# Mutating a nanobody against a Rieske domain protein

The starting design was a nanobody directed at a Rieske domain-containing protein from Candidatus Curtissbacteria.

Target sequence: MPRVKVAFFNEIAEGGLKKVEAGGEPIALYKLGGQIYATSNTCTHEGCIIDENHQMHNDVVECTCHGSQFDIKTGAVILPPAIEPLKTYKTEVVGEEIYVEV

Starting nanobody: QLQLVETGGGLVKPGGSLRLSCVVSGFTLSSYVMAWVRQAPGKELEWVSTINLGRGRTYYEDSVRGRFTISTDNAKNTLYLQMSSLKPEDTAVYYCARYRYDEELKLAVFDPWGQGTQVTVSS

The two are predicted to dock like this:
Amino acid sequence: MPRVKVAFFNEIAEGGLKKVEAGGEPIALYKLGGQIYATSNTCTHEGCIIDENHQMHNDVVECTCHGSQFDIKTGAVILPPAIEPLKTYKTEVVGEEIYVEV
Amino acid sequence: QLQLVETGGGLVKPGGSLRLSCVVSGFTLSSYVMAWVRQAPGKELEWVSTINLGRGRTYYEDSVRGRFTISTDNAKNTLYLQMSSLKPEDTAVYYCARYRYDEELKLAVFDPWGQGTQVTVSS
């Protein structure tokens, strides 16, 4: 699977989120505990844009449009109204660079 | 035995108000995320509002934001939906429901549900 360089590691604050694009897909990158996670940046409830409408709660991202919550590691729905999980992406940090597999 | 009983529905003119109540027994509602959902005739269930007391948050479907208010009286183990500025498109059976994460399905479900209360907004 091709990997795409999407950001530098230090561009993302601990406990924070950054939108990137890879393969034409909008992706949210999260840093938690020095690790990088990646999900779709589009909420599965009604397509709300997560990086513009979010709050972080450790390993949970809340989409503030309607309050759906998702596990950032697995994409699983923690709280409704969303029903379907977020797509997740494999990430790799090489030196100071973050790569995402699409 | 878990039980949710909705009351307070009825016929109301456009622009009117109603307050729905959901009396909970068999569990403590403040320990769970609670929601109102509705079903209009011939349509799928639609989420309306959620209250998460643990995070101190309330959320609303776009078409009801600013018109509906979800709240609780924890001493009475009762969930409320205050509805104002009602429109004909709010006509539906309204259910209260408890949110639960299902470990086997790996997704959120509403369980249990009440039997519902009919709200009719006549044009």

Residues are numbered sequentially along each chain, not by an antibody scheme. However believable, the structures and binding effects described here were computed, never measured.

The nanobody sat mainly on target loops. Its CDR3 residues Tyr99, Tyr101 and Phe110, with CDR1 Val33, covered the target's hydrophobic stretch from Val77 to Pro80. In CDR2, Arg57 and Tyr59 engaged target Glu62. Framework Trp47 lay against target His45, His66 and Pro81, while framework Glu61 and Asp62 came near the target's like-charged Glu46. Each round modified the best design so far, called the parent sequence, and mutations were carried forward only where stated.

1. Y59D and A108L were made together. Tyr59 had hydrogen-bonded to target Glu62 and rested on His66 and Gly67, while CDR3 Ala108 grazed target Val77 and Pro80. Predicted binding was greatly reduced, and the variant could not be placed reliably. Aspartate may have been repelled by Glu62, although the larger leucine could also have interfered.

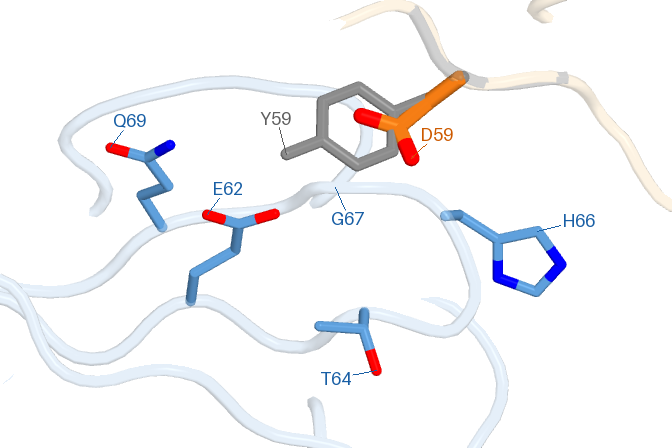
Y59D overlaid on the parent pose near target Glu62, His66 and Gly67, with the old side chain gray, the new one orange and target residues blue. The close-ups each come from a single predicted structure, whose polar contacts are dashed; the text counts only contacts that most of the models share.

2. Y99K and F110E replaced two rings that touched target Pro80. Tyr99 had also packed against target Ile78 and Leu79 and hydrogen-bonded to their backbone. The modelled interface deteriorated severely, leaving no dependable pose. Charged side chains were probably poor partners for this nonpolar patch.

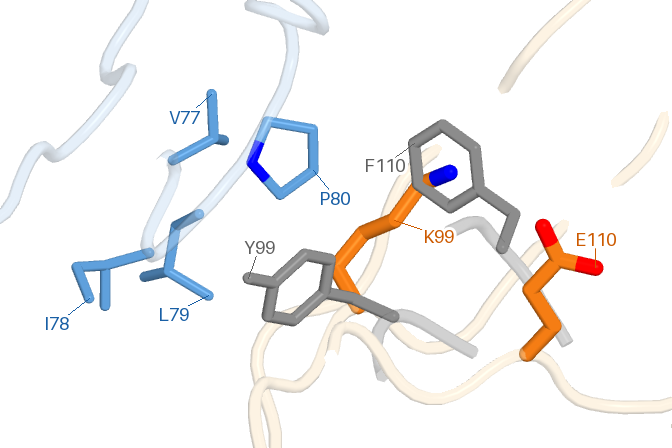
Y99K and F110E beside target Val77 through Pro80.

3. Y99F removed the hydroxyl from the ring lying on target Ile78 through Pro80, and A108G removed a methyl group near target Val77 and Pro80. Predicted binding improved, and both mutations were kept. The pose shifted: Phe99 contacted target Val77, Leu79 and Pro80, and Gly108 formed a backbone-to-backbone hydrogen bond with target Ile83. The smaller residues may have let CDR3 settle closer, but their contributions were not separated.

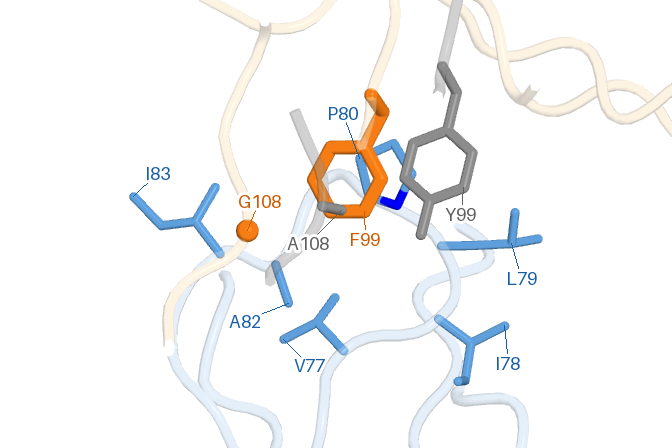
Y99F and A108G with target Val77, Leu79, Pro80 and Ile83.

4. L105S and L107R changed two CDR3 leucines, the first without a lasting contact and the second lying against target Glu84. Predicted binding was weaker. Arg107 formed a salt bridge with Glu84 and Ser105 brushed target Pro85, while Tyr59 lost target Leu79 and Phe99 exchanged target Val77 for Ile78. These mixed changes did not clearly explain the loss.

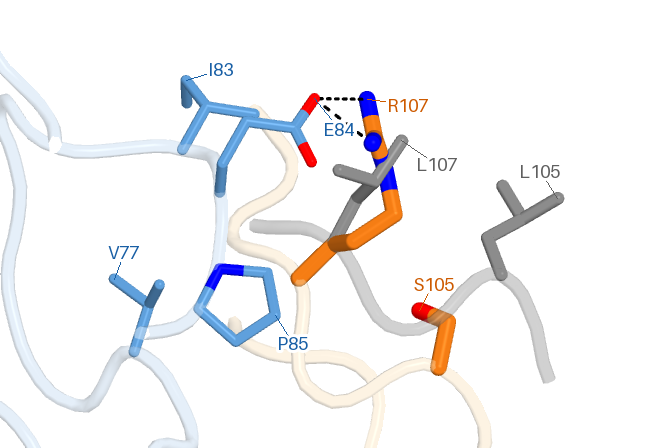
L105S and L107R near target Glu84 and Pro85.

5. N52F enlarged a CDR2 residue touching target Leu79, and F99W enlarged the ring on target Val77, Leu79 and Pro80. The pair was predicted to destabilize the complex. Both positions kept their partners, but Thr50 lost target Pro80, Tyr59 lost target Leu79, and the two framework acids again approached target Glu46. The extra bulk may have tilted the nanobody.

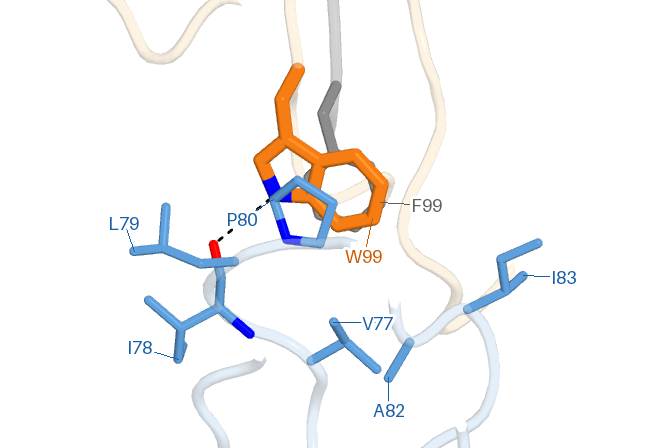
F99W beside target Val77, Leu79 and Pro80.

6. F99Y restored the hydroxyl at the hydrophobic stretch, and G108M added a side chain where glycine had bonded to target Ile83. Predicted binding fell sharply, and no trustworthy pose emerged. Methionine may have obstructed the close backbone approach, or the hydroxyl may have suited the shifted pose poorly.

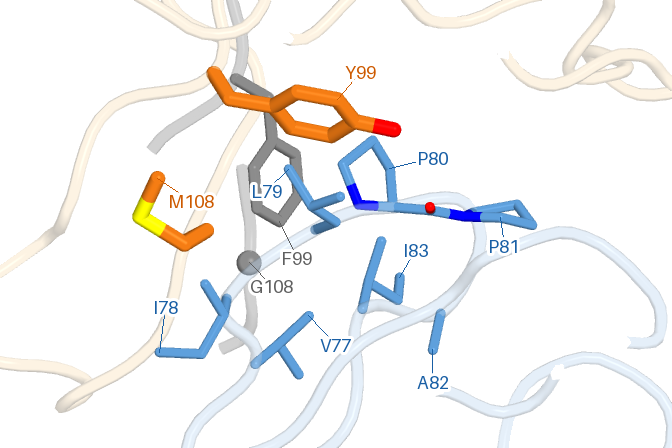
F99Y and G108M overlaid on the parent pose along target Val77 through Ile83.

7. L53Q, Y101P and L107R were combined. CDR2 Leu53 had no persistent contact, Tyr101 lay on target Ala76 and Val77, and Leu107 touched target Glu84. The modelled interface improved, and all three entered the parent sequence. Gln53 remained unengaged, Pro101 lightly touched target Val77 and Ile78, and Arg107 made a salt bridge with Glu84. Because that bridge had also formed in round 4, the accompanying mutations evidently mattered; proline perhaps stiffened CDR3 in a useful shape.

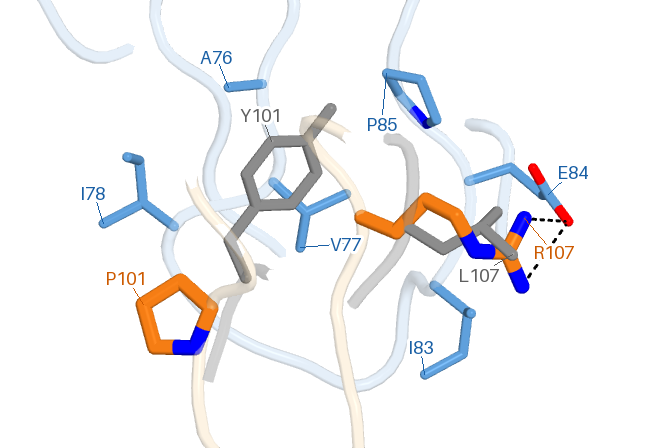
Y101P and L107R with target Ala76, Val77, Ile78 and Glu84.

8. R57K altered the arginine paired with target Glu62, and F110V removed the ring on target Pro80 and Ile83. Predicted binding was much weaker. Neither replacement held a steady contact, suggesting that preserving charge or hydrophobicity was insufficient without the original reach and shape.

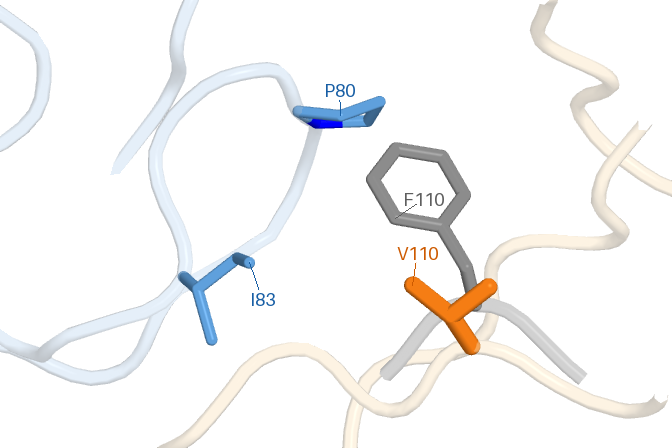
F110V near target Pro80 and Ile83.

9. Y59Q replaced the tyrosine contacting target Glu62, His66 and Gly67, while F99Y modified the ring spanning target Val77 through Pro80. The modelled interface deteriorated greatly, and the nanobody's placement became uncertain. Lost aromatic packing and a hydroxyl that was costly to bury could both have contributed.

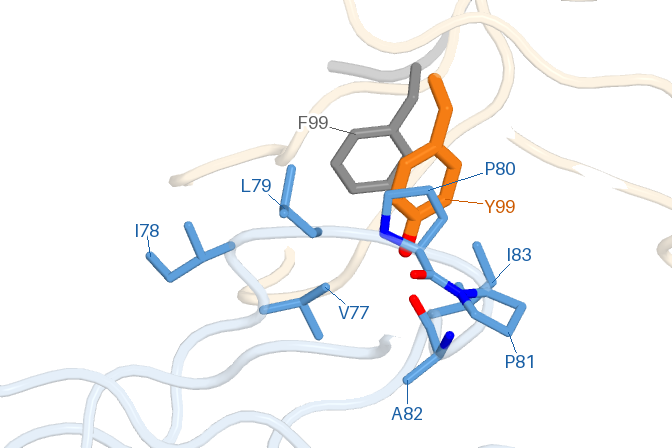
F99Y overlaid on the parent pose beside target Val77 through Ile83.

10. Y59Q, again removing the ring on target His66 and Gly67, was paired with K106Y. In CDR3, Lys106 had lain against target Ala76 and Pro85, its backbone bonded to that of Val77. Predicted binding was reduced. Tyr106 preserved these contacts and added target Thr74, whereas Gln59 retained only target Gly67, making position 59 the likelier source of the loss.

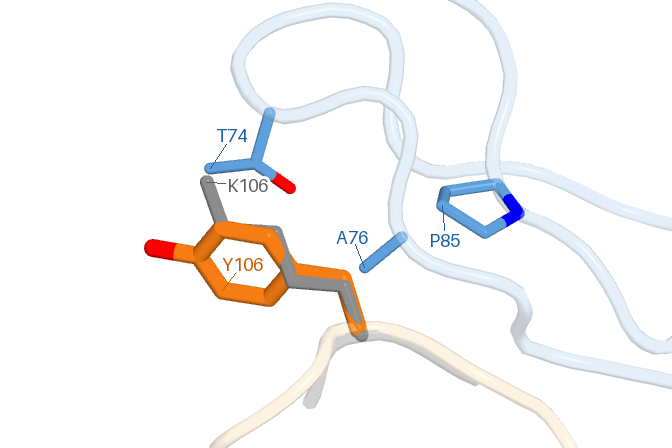
K106Y among target Thr74, Ala76 and Pro85.

11. Y59Q, F99L and G108M changed the residues contacting target Glu62, the hydrophobic stretch and the Ile83 backbone, respectively. Together they were predicted to destabilize the complex severely. Without a reliable pose, the cause remained unclear, though losing two rings and crowding a backbone contact were plausible costs.

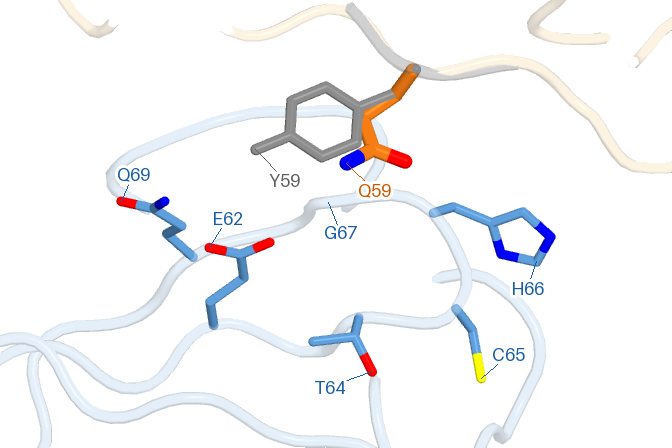
Y59Q overlaid on the parent pose near target Glu62, His66 and Gly67.

12. F99Y and R107L restored two starting residues, where Phe99 had covered target Val77 through Pro80 and Arg107 had paired with target Glu84. Predicted binding dropped steeply, with no convincing placement. Leucine could not form the salt bridge, but it had been tolerated alongside Phe99 in round 3, which cast suspicion on the hydroxyl too.

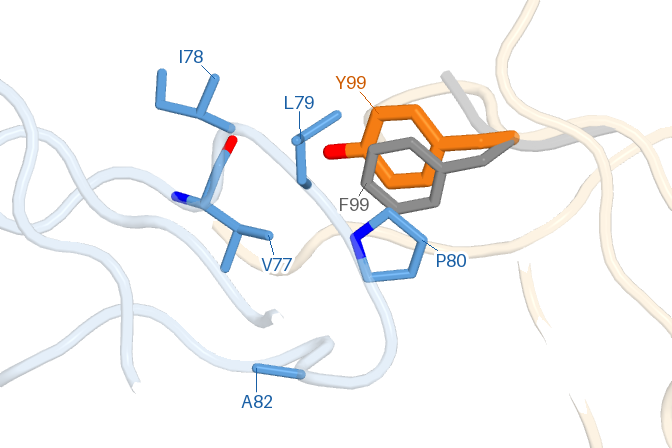
F99Y overlaid on the parent pose with target Val77 through Pro80 and Ala82.

13. F99N put a small polar residue on the hydrophobic stretch, and K106L replaced the lysine contacting target Ala76, Val77 and Pro85. Predicted binding was far weaker. Asn99 reached only target Leu79 and Pro80, and Leu106 only target Ala76. The backbone bonds to target Val77 and Ile83 both disappeared, suggesting that CDR3 had loosened.

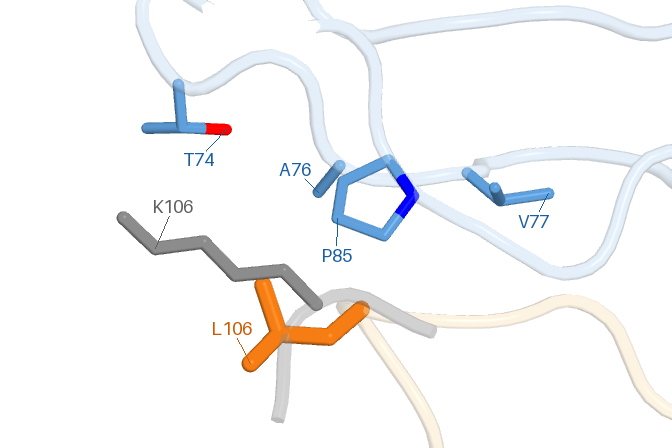
K106L beside target Thr74, Ala76, Val77 and Pro85.

14. K106F introduced a ring where lysine had met target Ala76 and Pro85, and F110I removed one from target Pro80 and Ile83. A large deterioration of the modelled interface followed, and no pose was credible. Since position 106 had accommodated tyrosine with its contacts intact, losing Phe110 seemed the more probable cause.

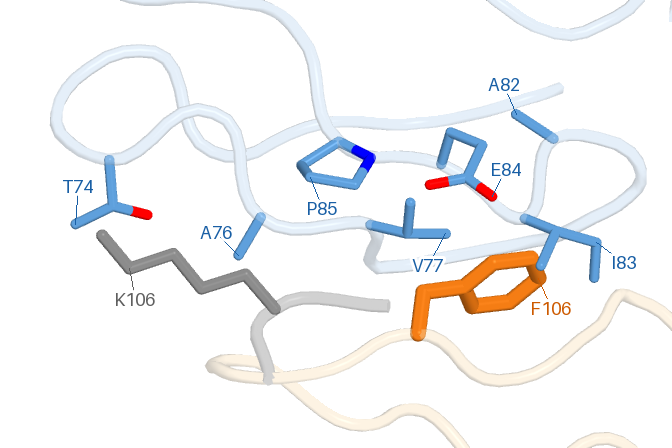
K106F overlaid on the parent pose near target Ala76, Val77 and Pro85.

15. V33A shortened a side chain on target Leu79 and Pro80, and R57Q removed the salt bridge to target Glu62. Predicted binding was stronger, and both mutations were retained. Ala33 only skimmed Leu79, while Gln57 hydrogen-bonded to target Gln69. Nanobody Thr50, Asn52 and Tyr59 gained packing against target Pro80, Leu79 and Glu62, respectively, so the smaller pair may have allowed CDR2 to fit more closely.

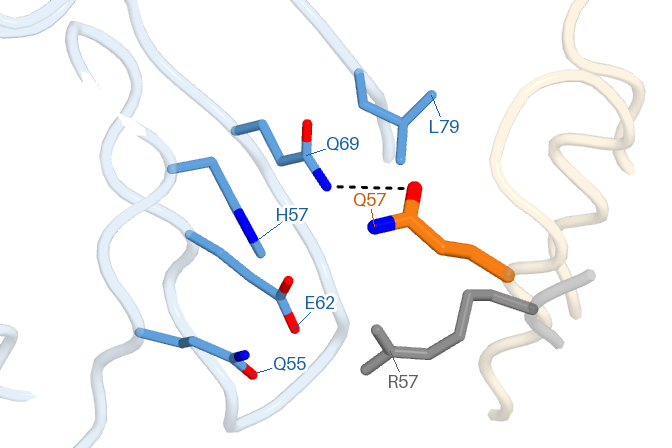
R57Q with target Glu62, Gln69 and Leu79.

16. N52D, Y59V and F99Y changed three residues touching target Leu79, of which Tyr59 also bonded to target Glu62. Predicted binding was drastically reduced, and no reliable pose was found. Added polarity and diminished packing around Leu79 offered one explanation, without singling out any mutation.

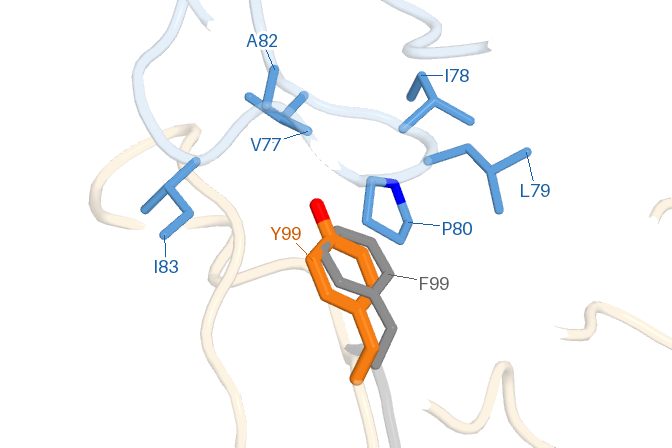
F99Y near target Val77 through Pro80 and Ile83.

17. D102I replaced a CDR3 aspartate with no regular partner, and K106P replaced the lysine whose backbone bonded to target Val77. The combination was predicted to destabilize the complex greatly. Ile102 reached target His57 and Val60, but Pro106 held no stable contact and Gln57 lost target Gln69. Proline, which restricts the backbone and lacks an amide hydrogen, may have disrupted the pairing with Val77.

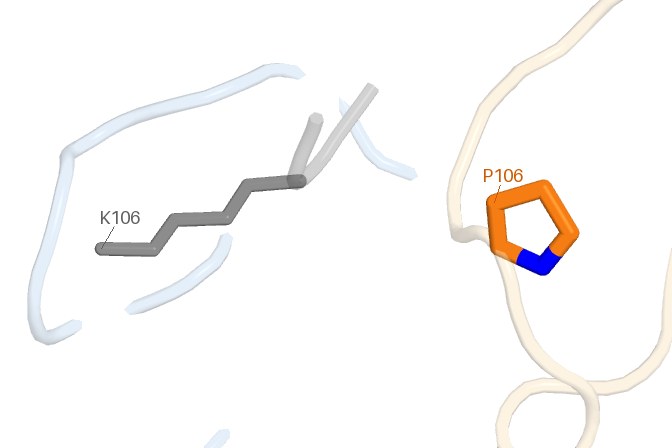
K106P with the parent laid onto the variant's pose and no target residue near enough to draw.

The best design came from round 15 and carried V33A, L53Q, R57Q, Y99F, Y101P, L107R and A108G. Its predicted binding was far stronger than that of the starting nanobody, and its interface was modelled with confidence.

Final nanobody: QLQLVETGGGLVKPGGSLRLSCVVSGFTLSSYAMAWVRQAPGKELEWVSTINQGRGQTYYEDSVRGRFTISTDNAKNTLYLQMSSLKPEDTAVYYCARFRPDEELKRGVFDPWGQGTQVTVSS

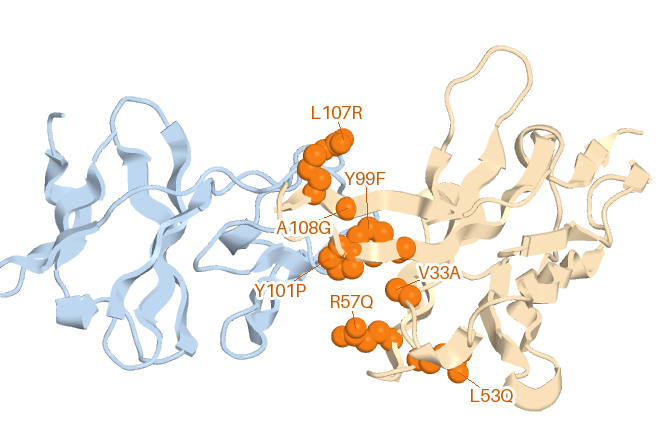
The final complex, with the target pale blue, the nanobody pale orange and side chains that differ from the start shown as orange spheres.

Against this target, the predictions favored a CDR3 fitted closely to the loop from Ala76 to Pro85. Nanobody Phe99 and Phe110 covered its hydrophobic residues, with Pro101 alongside. Lys106 and the compact Gly108 made backbone bonds to target Val77 and Ile83, and Arg107 supplied a positive charge opposite target Glu84.

Elsewhere, they favored nanobody Tyr59, which combined ring packing with a hydrogen bond to target Glu62, and a small Ala33 together with a neutral, polar Gln57. Framework Trp47, Asp62 and Arg65 contacted the target around Cys65 and His66 but were never varied.

The predictions argued against charged or smaller replacements for the rings at binder positions 59, 99 and 110, against tryptophan or restored tyrosine at 99, against proline at 106, and against bulk at 108. Because every round combined mutations, each of these preferences remained an inference.